# Substitutions in a minibinder against MJ1245

The starting design was an 88-residue minibinder that laid one strand and two helices against MJ1245, an uncharacterized protein from Methanocaldococcus jannaschii. All structures and binding effects described here were computed, not measured.

Target: MTKRVLFELFVEEKNVGKAINIMTLAGITGFFLHKYRGLSPDKFKNLSKEELEDIEKVYEIIRDESDKAVVIGTVVKEEKAKKIEELLKEKMNNERWTVMKIPILKVKVHRV

Starting design: GVVISIKPYKDKKGEPMVNIEVTKMNGKSYSLSVSRKDYESKEAMRNALKRAIDEAEKFAKKHGESKAFAYFMLIMAILRIKILLEAS

Structure prediction before any mutation:
Amino acid sequence: MTKRVLFELFVEEKNVGKAINIMTLAGITGFFLHKYRGLSPDKFKNLSKEELEDIEKVYEIIRDESDKAVVIGTVVKEEKAKKIEELLKEKMNNERWTVMKIPILKVKVHRV
Amino acid sequence: GVVISIKPYKDKKGEPMVNIEVTKMNGKSYSLSVSRKDYESKEAMRNALKRAIDEAEKFAKKHGESKAFAYFMLIMAILRIKILLEAS
């Protein structure tokens, strides 16, 4: 059995079309979009170590920031996820992107 | 670009753990493991964030890379993981 992942691709708004094209080229059969309150790593450069250790301060920065980012999500087998990653490395090598891969295991729900 | 891989496992005592592995395009990587206990109090989360900062600093110094970027990747994952640990 091939394991599946929730594949979440974080991109700047200007790159959503290119990112969708890459994922479609990799053979995904569907995807979902949602707006992400993204924080640029640059916003963290000005924080002290003590501030970065404070989850409430980190959360305040994330909540107050208005960076425009989009999450493009899909559920794929690991082999397709690797193909998307390779295409991203090739076709978006000069753009900012982050992939988060979260394993999905089918949980057998007991039916009453 | 960066790939963050979320890797659940169980430690030697059977406790659910998650390894966060951050892999750069050049193949270099760093990681941090967290558990449900890290999310159970403000002090535990502070200590988890301190560990994340220390790992990011170590990676940045070893490879001449941005400390702030390395922090951000780990913190993104820490904030995302809560639902994984609650589902287990």
């Amino acid at each position: 059995m091939t394991k599946r992942v929730l594949f979440e691709l974080f991109v700047e708004e200007k790159n959503v079309g290119k990112a969708i094209n890459i994922m479609t080229l990799a053979g995904i059969t569907g995807f979902f979009l949602h707006k992400y309150r993204g924080l640029s790593p640059d916003k963290f450069k000005n924080l002290s170590k003590e501030e970065l250790e404070d989850i409430e301060k980190v959360y305040e920065i994330i909540r107050d920031e208005s960076d425009k980012a989009v999450v493009i999500g899909t559920v794929v087998k690991e082999e397709k996820a690797k193909k998307i990653e390779e295409l991203l490395k090739e076709k978006m090598n000069n753009e900012r992107w982050t992939v988060m891969k979260i394993p999905i295991l089918k949980v057998k729900v007991h039916r009453v | 670009g960066v790939v963050i891989s979320i890797k659940p496992y169980k430690d030697k005592k059977g406790e659910p753990m998650v390894n966060i592995e951050v892999t750069k395009m050049n193949g270099k990587s760093y990681s941090l493991s967290v558990s449900r206990k890290d999310y159970e109090s403000k002090e535990a989360m502070r200590n988890a964030l301190k560990r994340a900062i220390d790992e990011a600093e170590k990676f940045a110094k070893k490879h001449g890379e941005s400390k702030a970027f390395a922090y951000f990747m780990l913190i993104m994952a820490i904030l995302r993981i809560k639902i994984l640990l609650e589902a287990s």

The binder's first strand paired with the backbone of target W97, V99 and K101. Helix 2 lay along target K49 to E56, while helix 3 covered target L39, P41 and F44 and reached across to E8 and I102.

## Design 1: V3I + I75L

Binder V3 rested on target E85 and V99, and binder I75 grazed target V58. The predicted interaction gained slightly in strength, making this the current lead. I3 added target W97, and L75 settled against target F44 and V58, suggesting fuller hydrophobic packing.

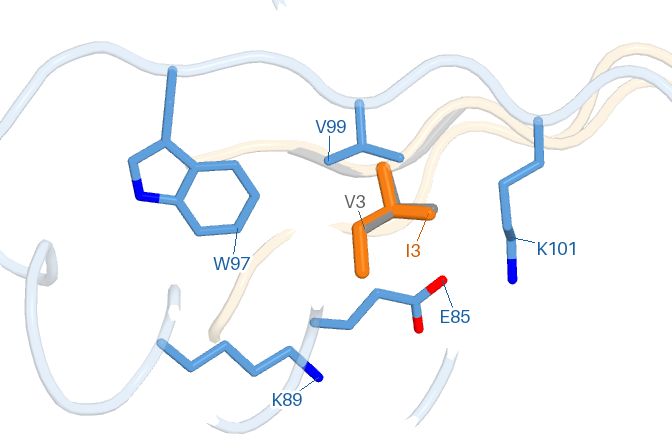
V3I near target E85, W97 and V99, with the old side chain gray, the new one orange and target residues blue. Throughout, dashed lines are the polar contacts of just the one model drawn; the discussion ignores those that don't recur across predictions.

## Design 2: K50R + A77G + K82L

Binder K50 touched target E53, while A77 and K82 brushed target M100 and Y59, respectively. The variant was predicted to bind far worse. R50 formed a salt bridge with target E53, and L82 met target I55, but binder M45 lost that same partner. The helices may have packed less favorably.

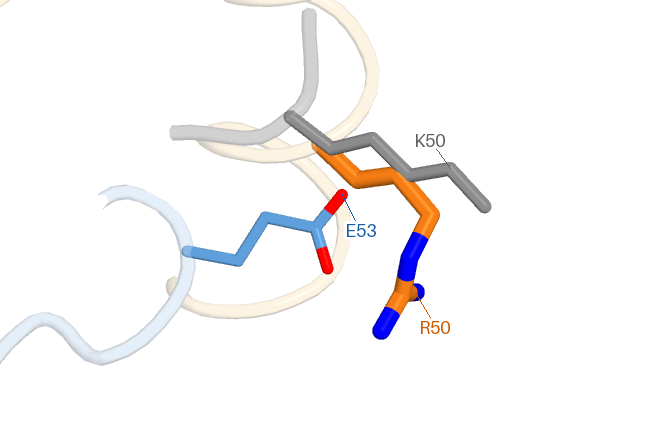
K50R beside target E53.

## Design 3: I6D + M25Y + E57Q + F69Y

Binder I6 lay along target K101 to P103, M25 touched target K89 and W97, E57 paired with target K49, and F69 covered target P41. Predicted affinity fell sharply. The binder could not be placed reliably, so contacts offered no explanation, though a charge at hydrophobic position 6 was a plausible liability.

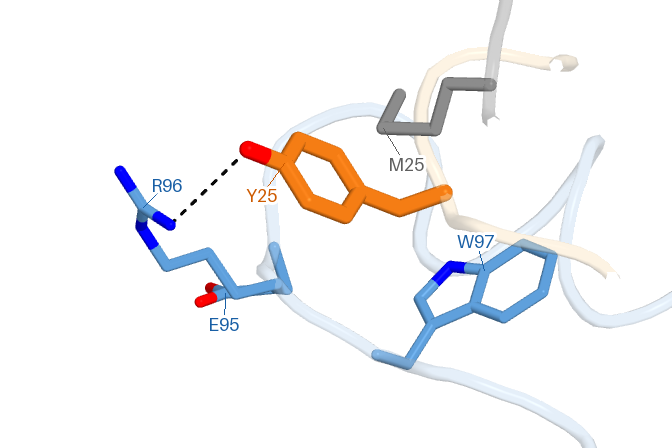
M25Y near target E95, R96 and W97, with the old binder superimposed on the new pose.

## Design 4: I6L + I53V + E57D

Binder I6 touched target K101 to P103, I53 met target K49, L52 and E53, and E57 bridged to target K49. In the model, this design underperformed the current lead. L6 kept its backbone bond but packed only against target I102, and V53 retained its partners. The shorter D57 lost the salt bridge, a likely cost.

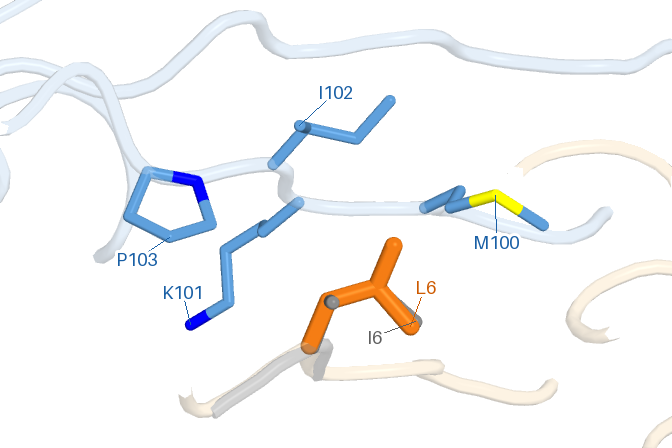
I6L beside target M100 to P103.

## Design 5: V2F + R46K + I53F + L79M

Binder V2 paired with the target strand, R46 and I53 both engaged target E53, and L79 touched target Y59. The substitutions pushed predicted binding downward. F2 preserved the pairing and M79 added target L39 and I62, but K46 and F53 largely released target E53, which may have outweighed those additions.

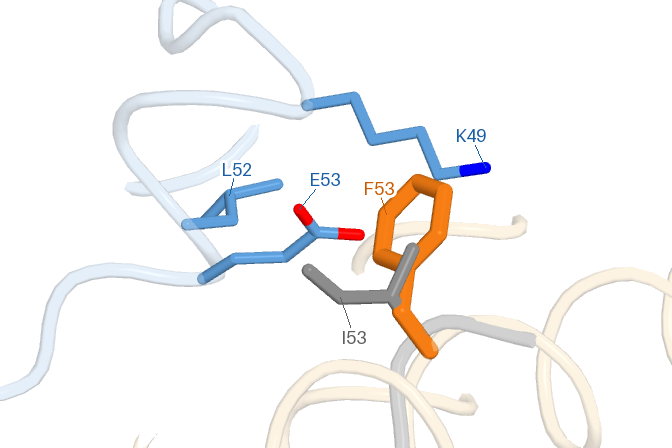
I53F near target K49, L52 and E53.

## Design 6: A68R + A77G + R80Y

Binder A68 sat against target F44 and K45, A77 skimmed target M100, and R80 formed a salt bridge with target E8. The expected result was a large loss of binding. R68 gained hydrogen bonds to the target backbone, but Y80 kept only its packing against target M100 and I102. Losing the charge pair probably contributed.

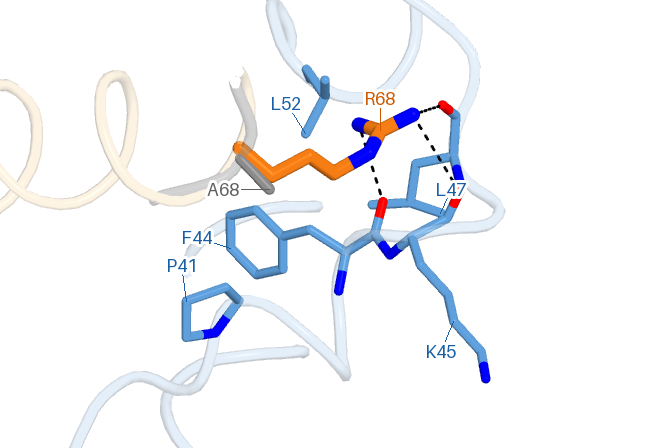
A68R among target F44, K45 and L47.

## Design 7: I4V + I6L + M25S + R80K

Binder I4 and I6 lined target T98 to P103, M25 touched target K89 and W97, and R80 paired with target E8. The modelled interaction lost strength against the current lead. K80 preserved the salt bridge, but V4 lost target T98, L6 packed more narrowly and S25 made no lasting contact. The smaller V4 and S25 presumably buried less surface.

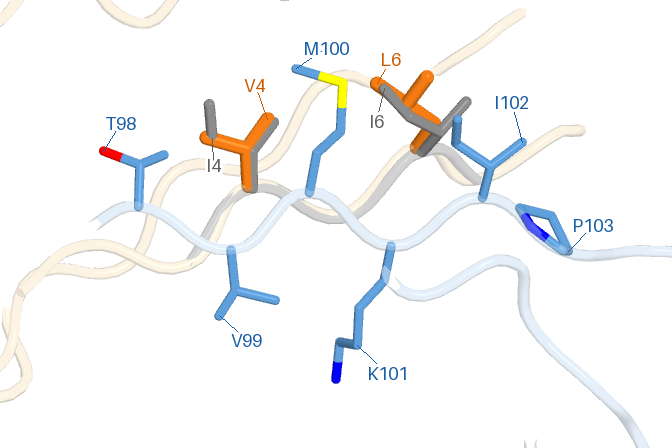
I4V + I6L along target T98 to P103.

## Design 8: I6L + I53V + F69E

Binder I6 lay on target K101 to P103, I53 on target K49, L52 and E53, and F69 on target P41. This variant was predicted to bind better and became the current lead. L6 packed against target I102, V53 against target K49 and L52, and E69 still against target P41.

Design 4 shared I6L + I53V, so the difference lay in keeping E57, adding F69E, or both. Glutamate might suit a site near positively charged target K45, but no new contact explained the gain.

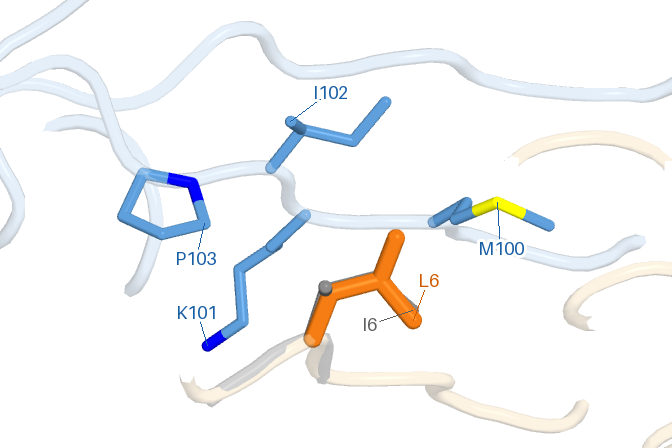
I6L alongside target M100 to P103.

## Design 9: S5E + A68Y

Binder S5 scarcely reached target K101, and A68 touched target K45. Computed affinity was essentially unchanged, and the current lead stayed. E5 leaned on target K101, while Y68 added target F44 and a hydrogen bond to the backbone of K45. Binder E69 and F72 lost packing nearby, perhaps cancelling the benefit.

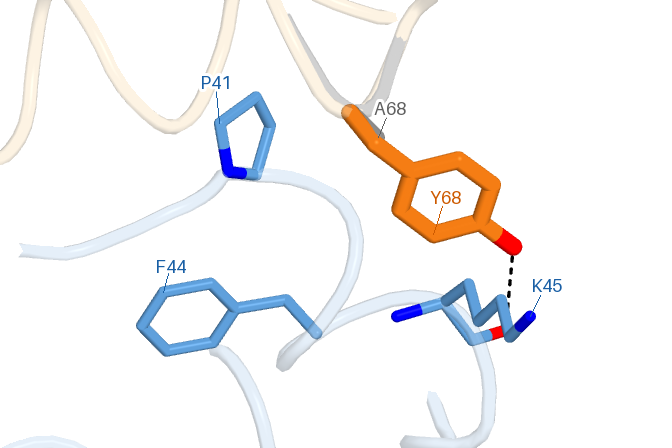
A68Y near target P41, F44 and K45.

## Design 10: L49Y + K50N

Binder L49 nestled against target E53 and I55, and K50 also touched target E53. The design was predicted to underperform the current lead. Y49 hydrogen-bonded to target Y59 and N50 kept its contact, but binder M45 lost target I55, and R46 switched from target E53 to E56. The bulky ring may have displaced its neighbors.

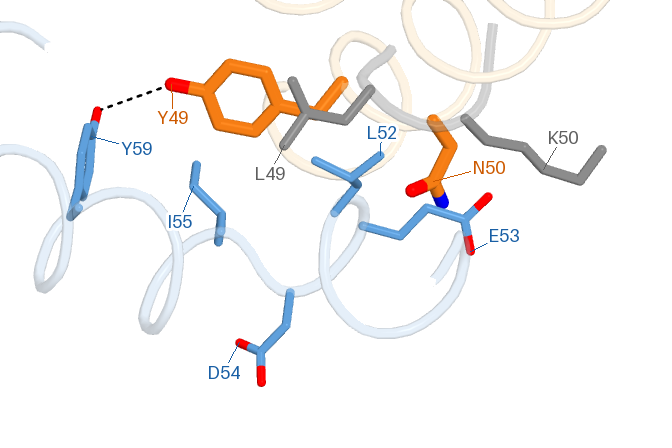
L49Y + K50N near target E53, I55 and Y59.

## Design 11: V2I + A68E

Binder V2 bonded through its backbone to target W97 and V99, and A68 met target K45. Predicted binding hardly moved, and neither substitution was kept. I2 made the same backbone bonds. E68 added target P41, possibly offset by loss of the salt bridge between binder D54 and target K49.

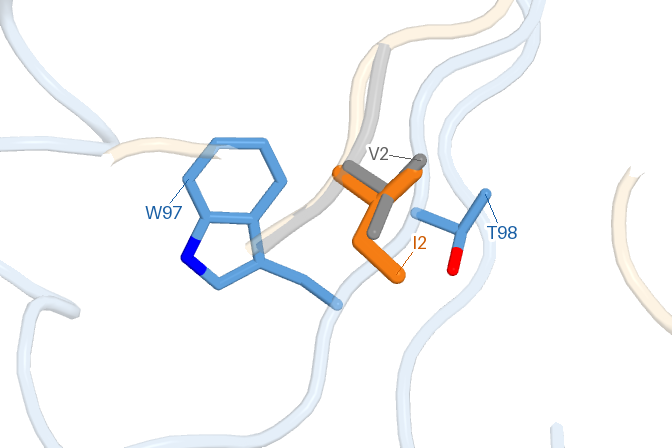
V2I beside target W97 and T98.

## Design 12: V2H + S5E + A77G

Binder V2 paired with the target strand, while S5 and A77 only grazed it. The expected result was no real change in binding, so the current lead stood. H2 kept the pairing, E5 rested on target K101 and G77 remained marginal, suggesting that these side chains bore little of the interface.

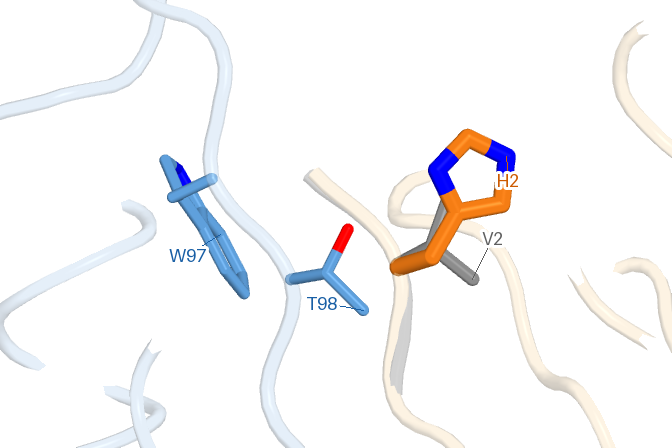
V2H beside target W97 and T98.

## Design 13: K50R + A68Y + F72L

Binder K50 touched target E53, A68 met target K45, and F72 covered target L39, P41 and F44. The predicted interaction roughly matched the current lead, which was retained. R50 stayed on target E53, L72 traded target F44 for S40, and Y68 spread over target P41, F44 and K45. Packing seemed mainly redistributed.

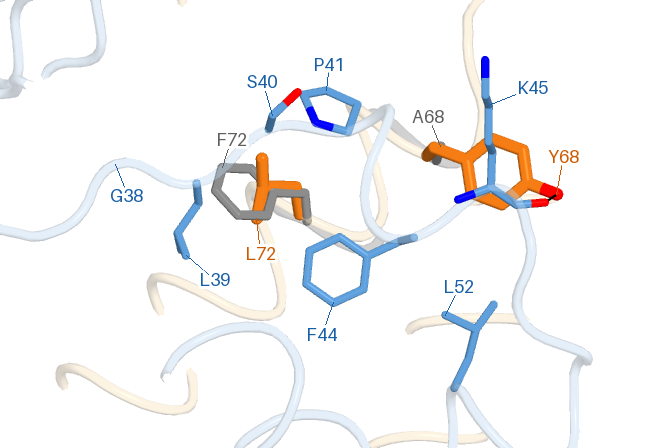
F72L + A68Y against target L39, S40, P41, F44 and K45.

## Design 14: V2F + A68Y + L79M

Binder V2 bonded to the target strand, A68 touched target K45, and L79 touched target Y59. The variant was predicted to bind worse. F2 kept its backbone bonds, Y68 gained target F44 and M79 gained target I62, but binder I3 and Y71 lost contacts. Design 5 also carried V2F + L79M, casting suspicion on the pair without separating them.

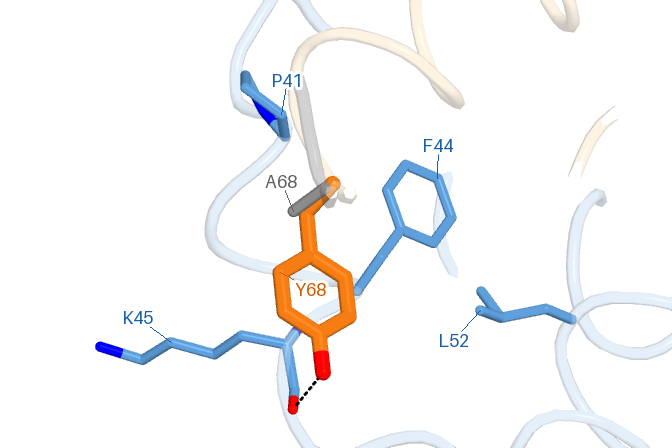
A68Y near target P41, F44, K45 and L52.

## Design 15: V2H + K50R + A68Y + F72L

Binder V2 paired with target W97 and V99, K50 touched target E53, and A68 and F72 shared the target patch from L39 to K45. Predicted affinity rose slightly, making this the current lead. Y68 and L72 packed as in design 13, but R50 now formed a salt bridge with target E53. Only V2H distinguished the two sequences, yet H2 made the same backbone bonds, so its own contacts did not explain the small gain.

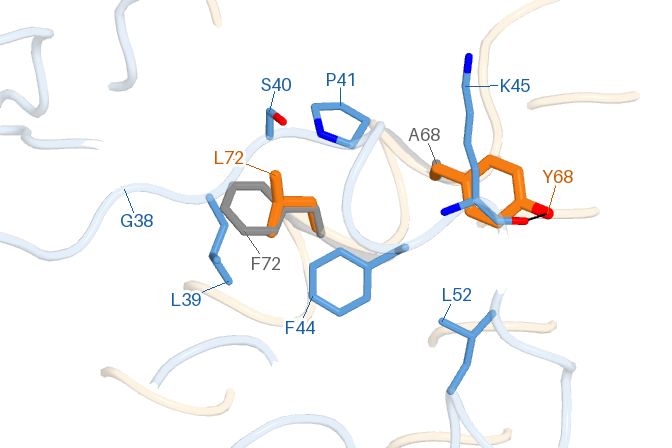
F72L + A68Y beside target L39, S40, P41, F44 and K45.

## The resulting design

Design 15 was the best overall, with far better predicted binding than the start. It carried V2H + V3I + I6L + K50R + I53V + A68Y + F69E + F72L + I75L.

Final sequence: GHIISLKPYKDKKGEPMVNIEVTKMNGKSYSLSVSRKDYESKEAMRNALRRAVDEAEKFAKKHGESKYEAYLMLLMAILRIKILLEAS

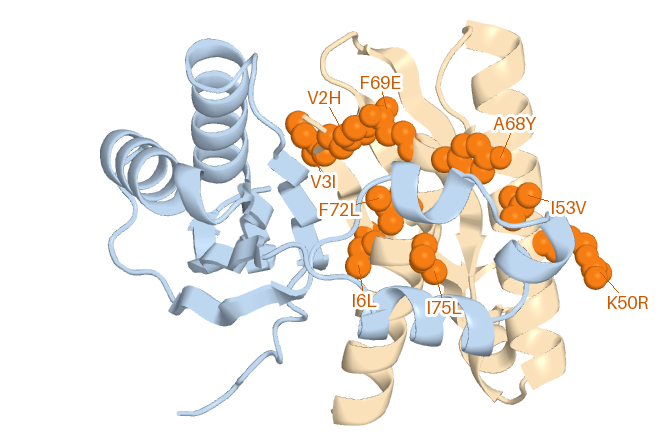
The final complex, with the target pale blue, the binder pale orange and side chains that differ from the start as orange spheres.

## What MJ1245 wants from a binder

The predictions favored a strand whose positions 2, 4 and 6 paired with the backbone of target W97, V99 and K101, supported by hydrophobic side chains at binder positions 3, 4, 6 and 25. On helix 2, they favored nonaromatic, hydrophobic residues at 45, 49 and 53, with arginine facing target E53 and an acidic residue within reach of target K49. On helix 3, binder Y68, Y71, L72 and L75 covered the patch around target P41 and F44, glutamate was accepted at 69, and R80 supplied a positive charge for target E8.

Less favored designs put aspartate at binder position 6 or 57, shrank 4 and 25, placed aromatic rings at 49, 53 or 80, or carried K82L or V2F + L79M. Each of these came with other substitutions, so they remain inferred risks to avoid.